User: The target is a glyoxalase/fosfomycin resistance/dioxygenase domain-containing protein from Mycobacteriaceae.

Target sequence: MLELSLFVRDVDESATFYRAIGVALFNDDHPGRPHVVDGHIGKTGAVLQLFPAGSRPITRVQLGFRVADVATIAAELTRLGIEYEIPGARRLRTRDPNGNRVHLTDVIS

Starting antibody Fv: VH: QVQLVQSGAEVKKPGASVKVSCKASGYNITNYPTNWMRQAPGQGLEWMGWIFAFANDTTYADKFQGRVTFTLDTSISTAYMELSRLRSDDTAVYYCARLTLGSFSAFDYWGQGTLVTVSS VL: DVVMTQSPLSLPVTLGQPASISCRSSQSVVNIYGKSLLHWYLQKPGQSPQLLIYLVSNRFSGVPDRFSGSGSGTDFTLKISRVEAEDVGVYYCMQTLGYSDTFGQGTKLEIK

Co-folded model of the target and the binder:
């Protein structure tokens, strides 16, 4: 996967969520274009992009991330008032601000 | 059945310490923050902080920083709050409560309270 | 810290009449999902607090439908449509956004 683009209700809200789960995000704004936020996912250089949906449908998808440390993320999600479940010692399940299911693990095999 | 059961009332002198226990049953205490509150006689509720073992995170309210310690013994599903250098204005009922993570980020279950009386 | 301010602090009510309690926060308690992390608790005489309403308007399990919550942003209201004798106690609003949780001062509801 080279790129995943999400059409979101609010780019900054979604950016706050994806930063909380460990995605390094940066603004990718260009003159005359909508506010966009990009970030690298995985070790292959794949890119996550957050675009304002405007009149288009909000993206509906289920995502899984391998993260560095689910414990650190659990503390951050709690402070943000974000619901999540702990299905196992090294796993989290949550939803992004647009209702997309997000599964997290820090298991390295 | 989710339940939090606290240790019994205590009478202490100024300068002493008190350690209140909170035994959880019906859930994995590691997976939910255990919060501590107190309520002085005739007064409102005051948040003291939390311990969240899954996250390896302990947070103290600024007012109590340096005087309070939260610990957890997961083998007996018990949280502890220790308050040191007690003063007469630490006389209060101390409560533990669970912060739910599954639906609404609120304190859904509370212990029965532990009265700590500090008198000279 | 977010300061939670309740009004009134004392609320004598005639049995069977409605009651209304106001809660105001010093700053927004809205998270990135647009949810206000504002909850209501009832502490009956001699008891520990119990959750009444969560996320502004959702009744916790076993709470009668005469209790309702509303509001947004910084202004919130708890209403009881018909006060019963068992509703006597102290009502607290509470917010859970960020690094500290804070309670309002409490509203003591009494039957006059």
């Amino acid at each position: 996967m080279l790129e995943l683009s999400l059409f979101v209700r609010d780019v900054d809200e979604s950016a706050t969520f994806y930063r909380a789960i460990g995605v390094a995000l940066f603004n990718d704004d260009h003159p005359g274009r909508p506010h966009v936020v990009d970030g690298h996912i995985g070790k292959t250089g794949a890119v996550l992009q957050l675009f304002p949906a405007g009149s288009r449908p909000i993206t509906r998808v289920q995502l899984g991330f391998r993260v560095a440390d689910v414990a650190t993320i659990a503390a951050e999600l709690t402070r943000l008032g974000i619901e999540y479940e702990i299905p196992g010692a090294r796993r989290l399940r949550t939803r992004d601000p647009n209702g997309n299911r997000v599964h997290l693990t820090d298991v390295i095999s | 059945q989710v339940q939090l059961v606290q240790s019994g009332a205590e009478v202490k002198k100024p300068g002493a310490s008190v350690k209140v226990s909170c035994k959880a049953s019906g859930y994995n205490i590691t997976n939910y923050p255990t919060n501590w509150m107190r309520q002085a006689p005739g007064q409102g509720l005051e948040w003291m902080g939390w311990i969240f073992a899954f996250a390896n995170d302990t947070t103290y309210a600024d007012k109590f920083q340096g005087r309070v310690t939260f610990t957890l013994d997961t083998s007996i599903s018990t949280a502890y709050m220790e308050l040191s250098r007690l003063r007469s204005d630490d006389t209060a009922v101390y409560y533990c409560a669970r912060l739910t993570l599954g639906s609404f980020s609120a304190f859904d279950y509370w212990g029965q309270g532990t009265l700590v009386t500090v008198s000279s | 810290d977010v300061v939670m301010t309740q009004s009134p602090l004392s609320l004598p009510v005639t049995l069977g009449q409605p009651a209304s309690i106001s809660c105001r926060s010093s700053q927004s308690v809205v998270n990135i999902y647009g949810k206000s992390l504002l909850h209501w608790y009832l502490q009956k005489p001699g008891q520990s607090p119990q959750l009444l309403i969560y996320l502004v308007s959702n009744r916790f399990s076993g709470v009668p439908d005469r209790f309702s919550g509303s509001g947004s942003g910084t202004d919130f209201t708890l209403k009881i449509s018909r006060v019963e004798a068992e509703d006597v106690g102290v009502y607290y609003c509470m917010q859970t956004l960020g690094y500290s949780d804070t309670f309002g001062q409490g509203t003591k509801l009494e039957i006059k």

Advisor: All structures and binding outcomes here are predicted, not measured.

User: With each chain numbered sequentially, H: and L: marking the heavy and light chains and target residues unprefixed, is L:I32L + L:Y33I a help, a hindrance, or neither?

Advisor: Neither, by prediction, so the starting design remains the reference. L:Y33 lies against I82, R95, D96 and P97 and hydrogen-bonds to the R95 backbone, whereas isoleucine reaches only E13 and I82. Leucine at L:32 keeps T16 but trades E13, F17, I82 and P97 for L80. A new hydrogen bond from L:N31 to the L80 backbone may help offset the losses.

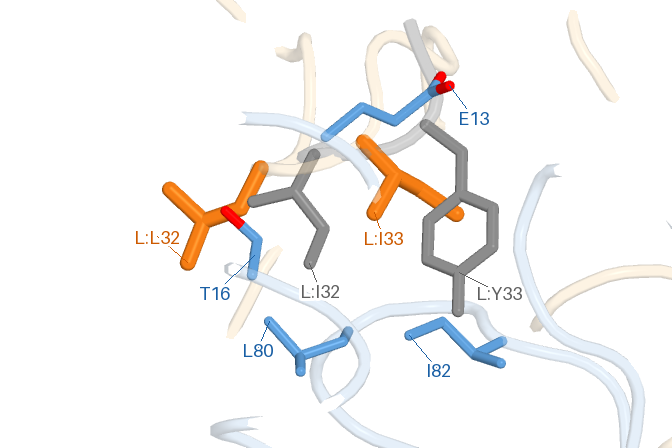
L:I32L + L:Y33I near E13, T16, L80 and I82, with the old binder overlaid on the new pose, old side chains gray, new ones orange and target residues blue. Each close-up shows one of several predicted models, with close polar atoms joined by dashes; the description keeps to bonds found in a majority of the models.

User: Should L:L97F + L:D101Y be considered a downgrade?

Advisor: No, a predicted upgrade, and it becomes the reference. In CDR-L3, L:L97 only grazes R79 and L80, while phenylalanine settles against L80. Tyrosine at L:101 brushes T78, where aspartate has no lasting contact. The larger rings may fill space beside the target helix, though their contributions cannot be separated.

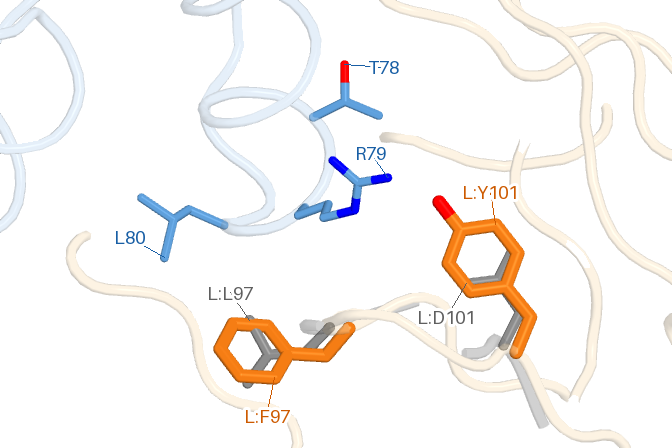
L:L97F + L:D101Y beside T78, R79 and L80.

User: Would H:D57L + H:D108N make binding worse or better?

Advisor: Far better, as modelled, and both mutations carry forward. In CDR-H2, leucine at H:57 keeps the contact with A75 and gives up the salt bridge to R79. H:108 has no stable target contact either way. H:F52 shifts from A74 to I86, H:A55 gains A74, and H:S103 gains a backbone hydrogen bond to E83. Meanwhile, H:L101 leaves Y84, and L:G98 loses its backbone bond to R79. A nonpolar neighbor may suit A75 better than a charge, but neither mutation is tested alone.

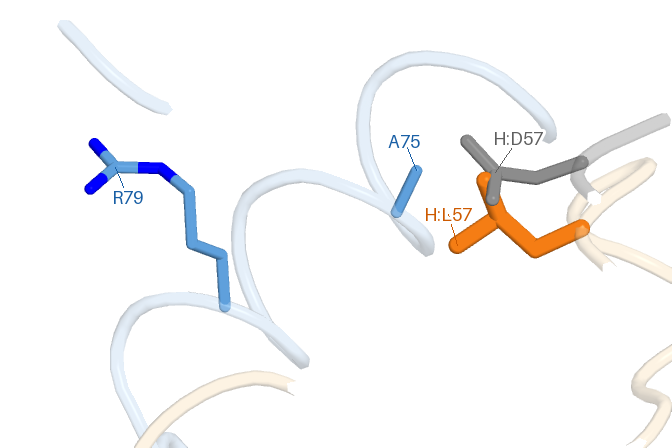
H:D57L beside A75 and R79.

User: Does L:Y99D lose or gain affinity relative to the reference?

Advisor: It loses a great deal of predicted affinity and is dropped. L:Y99 rests against T78 and R79 and hydrogen-bonds to the A75 backbone. Aspartate hardly reaches R79, and the bond from H:S103 to E83 also disappears. A negative charge near arginine apparently cannot replace tyrosine's reach and broad surface.

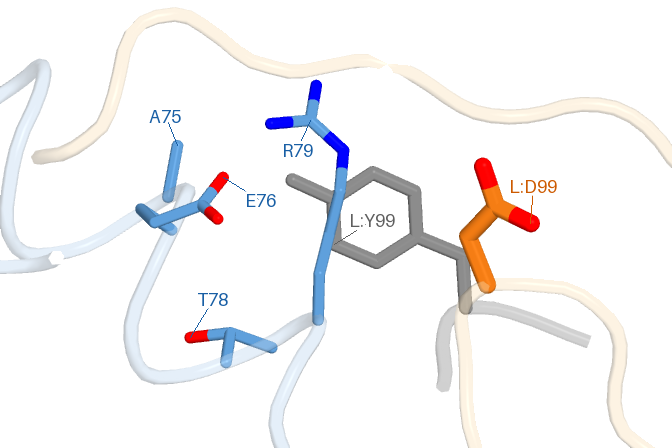
L:Y99D with A75, E76, T78 and R79.

User: What is the verdict on H:T30A + H:T58I: help, hindrance, or neither?

Advisor: Neither, really, in the predictions, and the reference stands. Neither position holds a contact with the target before or after. H:F54 loses L92 and H:S103 loses its bond to E83, which suggests that those two interactions are dispensable.

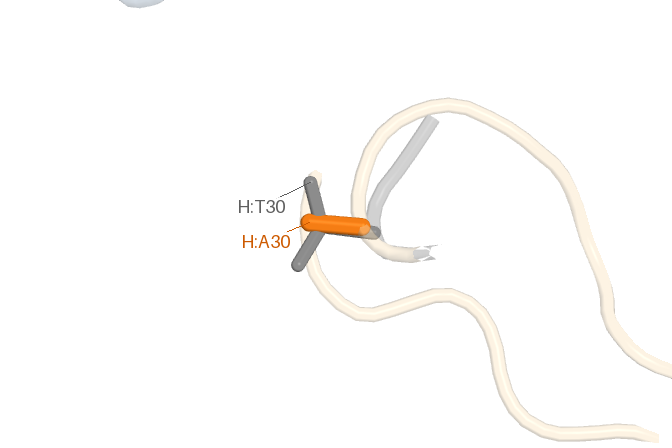
H:T30A, with no target residue near enough to draw.

User: Is H:F54D + H:A55F a downgrade?

Advisor: Yes, a large predicted downgrade, so it is set aside. In the reference, H:F54 sits among V70, A74, I86, A89 and L92, and H:A55 lies against A74 and A75. The variant cannot be placed reliably on the target, so its contacts are unknown. Burying a charge in that hydrophobic patch could be costly, as could crowding the helix with a ring.

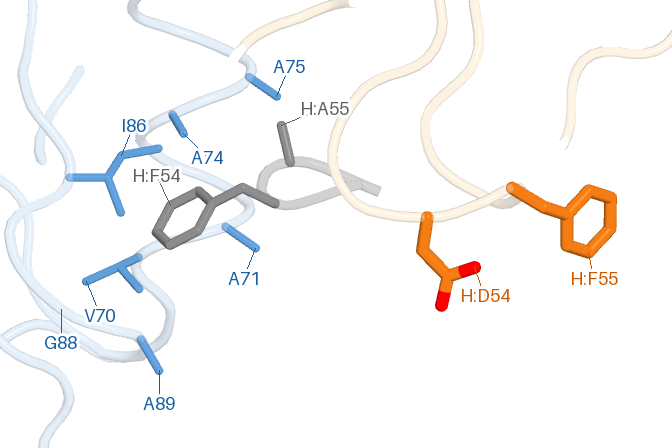
H:F54D + H:A55F overlaid on the earlier pose, near V70, A74, A75, I86 and A89.

User: Would the antibody bind better or worse with H:F52L + L:Y33W?

Advisor: Far worse, by prediction, and the reference is unchanged. There, H:F52 meets Y84 and I86, while L:Y33 combines packing with its bond to the R95 backbone. The variant yields no trustworthy binding geometry. Leucine offers less surface, and tryptophan is bulkier and lacks the hydroxyl, so either could be responsible.

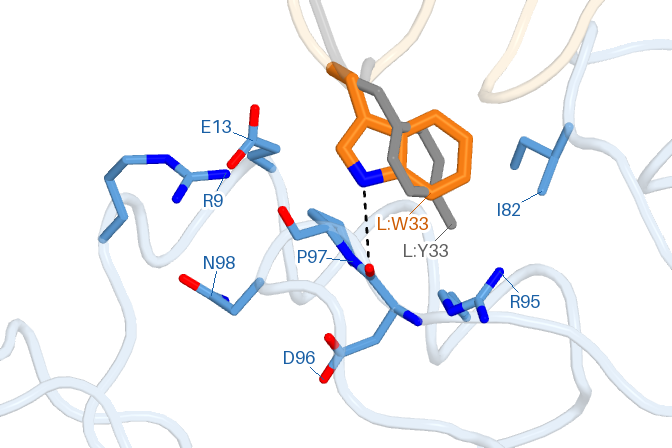
L:Y33W near I82, R95, D96 and P97.

User: Does H:P33H gain or lose affinity?

Advisor: It gains predicted affinity and becomes the reference. This CDR-H1 proline makes no persistent contact, while histidine lightly touches T78 and Y84. H:F54 exchanges L92 for A71 and L:N31 gains packing against G81, but H:F52 loses I86 and H:A55 loses A74. Replacing the rigid proline may let the loops settle differently, though the contacts do not clearly explain the gain.

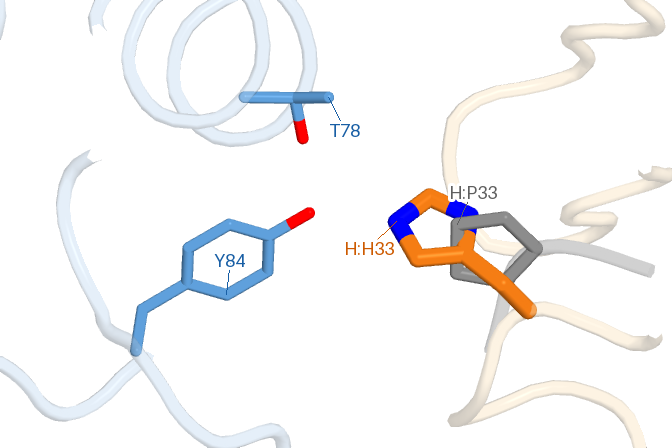
H:P33H beside T78 and Y84.

User: Does H:F52L + L:Y33D help, hinder, or do neither?

Advisor: It greatly hinders predicted binding and is not kept. Leucine at H:52 contacts I86 instead of Y84. Aspartate at L:33 only skims R95, D96 and P97, without tyrosine's hydrogen bond or I82 contact. L:N31 lets go of G81, L:I32 trades T16 for P97, and L:Y99 gains Y84. A short, charged residue probably suits the L:33 site poorly, but H:F52L, now present in two much poorer variants, is also suspect.

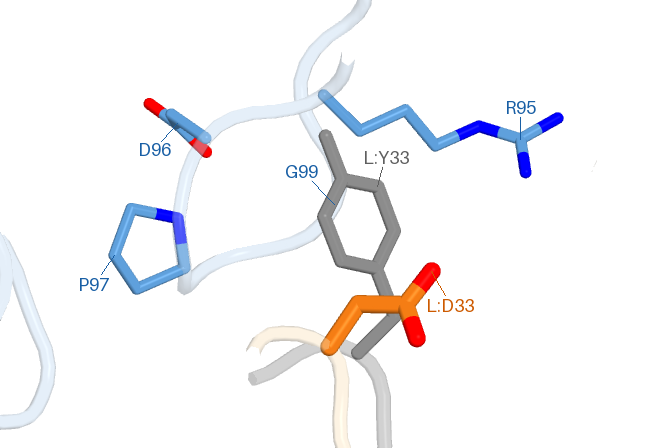
L:Y33D near R95, D96 and P97, with the old binder overlaid on the new pose.

User: Does H:F104L + L:Y33L count as a downgrade?

Advisor: Yes, a computed downgrade, so the reference stays. In CDR-H3, leucine at H:104 preserves the backbone bond to E83 and the packing against E83 and R95, and adds T94. Leucine at L:33 keeps I82 and P97 but loses D96 and the bond to R95. L:I32 swaps F17 for L80, and L:F97 leaves L80 and G81. The losses cluster on the light chain, which points toward L:Y33L without isolating it.

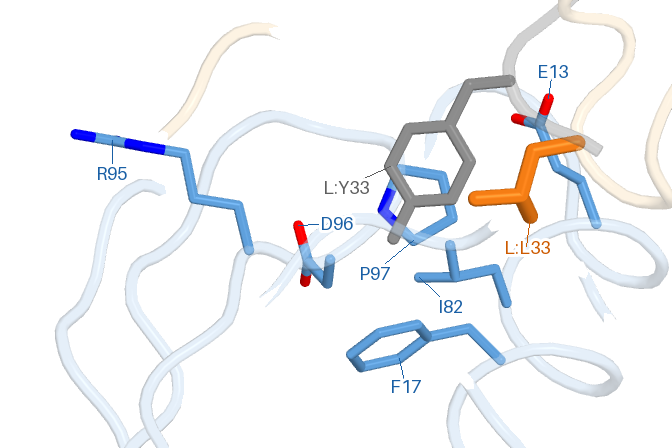
L:Y33L with F17, I82, R95, D96 and P97.

User: Would L:Y99A make binding worse or better?

Advisor: Far worse in the model, so tyrosine stays. Alanine retains neither the bond to A75 nor the packing against T78 and R79. H:S103 and H:F104 also lose their bonds to E83, and H:F104 leaves R95. The tyrosine may therefore both grip the helix and help hold CDR-H3 against the target.

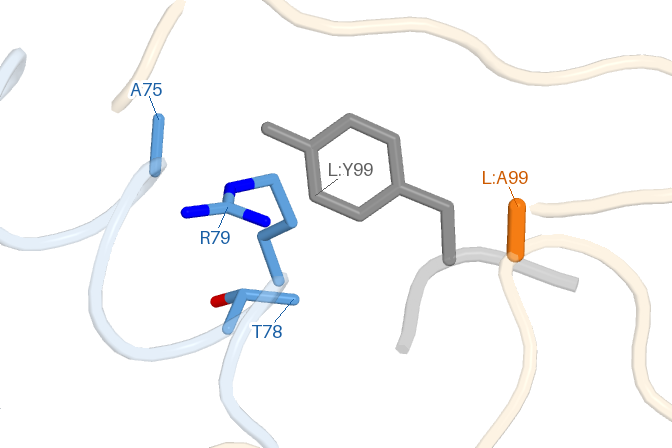
L:Y99A beside A75, T78 and R79.

User: Is affinity lost or gained with L:Y33R + L:G98L?

Advisor: Predicted affinity falls sharply, and the pair is discarded. In the reference, L:Y33 contacts I82, D96 and P97 and bonds to R95, while L:G98 grazes T78 and R79. The variant's placement is too uncertain to read contacts from. Arginine could be unwelcome near the positive R95, or leucine could strain a loop position suited to glycine.

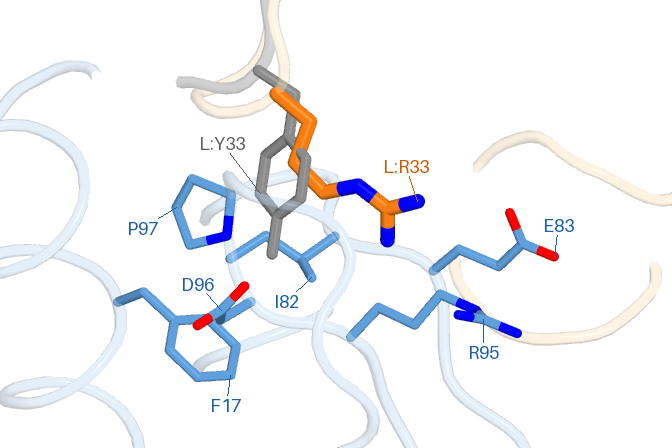
L:Y33R near I82, R95, D96 and P97.

User: Is H:S103Q + L:Y99L a help, a hindrance, or neither?

Advisor: A major predicted hindrance, leaving the reference in place. Glutamine at H:103 loses the backbone bond to E83 and just brushes Y84. Leucine at L:99 keeps R79 but loses T78 and the bond to A75. Packing of L:N31 against G81 and of L:F97 against L80 also goes. This fits a need for tyrosine at L:99, although H:S103Q may contribute.

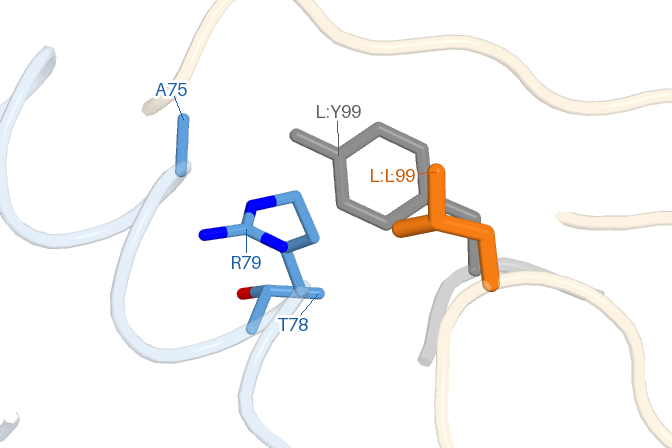
L:Y99L beside A75, T78 and R79.

User: Should H:S103A + L:Y33L be considered a downgrade?

Advisor: Yes, binding is expected to weaken, and neither mutation is kept. Alanine at H:103 loses the bond to E83. Leucine at L:33 again holds I82 and P97 without D96 or the R95 bond, and L:F97 again leaves L80. The repetition suggests a cost from L:Y33L, though each case includes a second mutation.

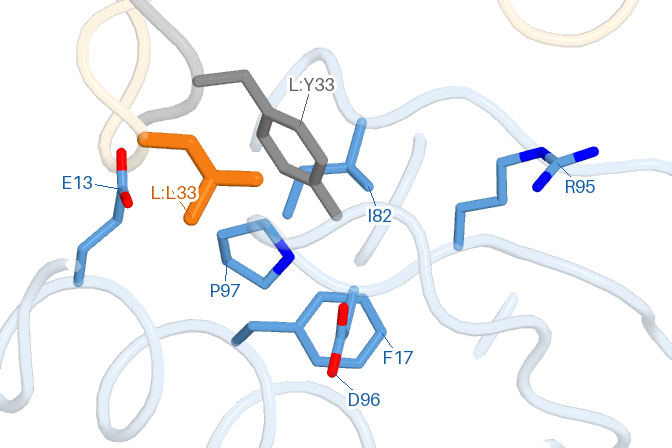
L:Y33L among I82, R95, D96 and P97.

User: Which design is best overall, and what does this target want from a binder?

Advisor: The best carries H:P33H + H:D57L + H:D108N + L:L97F + L:D101Y. It has a confidently modelled interface and is predicted to bind far better than the start.

Final sequence: VH: QVQLVQSGAEVKKPGASVKVSCKASGYNITNYHTNWMRQAPGQGLEWMGWIFAFANLTTYADKFQGRVTFTLDTSISTAYMELSRLRSDDTAVYYCARLTLGSFSAFNYWGQGTLVTVSS VL: DVVMTQSPLSLPVTLGQPASISCRSSQSVVNIYGKSLLHWYLQKPGQSPQLLIYLVSNRFSGVPDRFSGSGSGTDFTLKISRVEAEDVGVYYCMQTFGYSYTFGQGTKLEIK

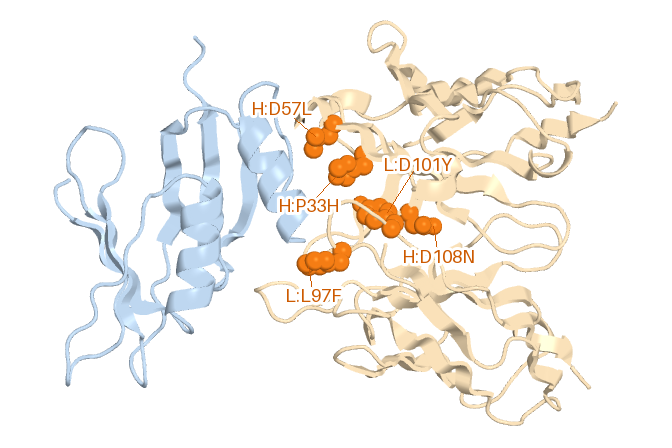
The final complex, with the target pale blue, the binder pale orange and side chains that differ from the start as orange spheres.

Along the target helix from A74 to L80, the predictions most clearly favor tyrosine at L:99, which supplies both a ring and a hydrogen bond. They also favor histidine over proline at H:33. Leucine at H:57 against A75 and phenylalanine at L:97 against L80 are favored too, each as part of a pair.

The best design keeps aromatic packing from H:F54 on the hydrophobic patch around V70 and I86, H:F52 on Y84, and the untested H:W50 on T78. It also keeps L:Y33 beside I82 and P97, and backbone hydrogen bonds from CDR-H3 to E83.

The predictions argue against short side chains at L:99. On paired evidence only, they also discourage charge at H:54, bulk at H:55 or L:98, and leucine at H:52. Tyrosine is the safest choice at L:33, since every variant replacing it fares worse except L:I32L + L:Y33I, which comes out about even.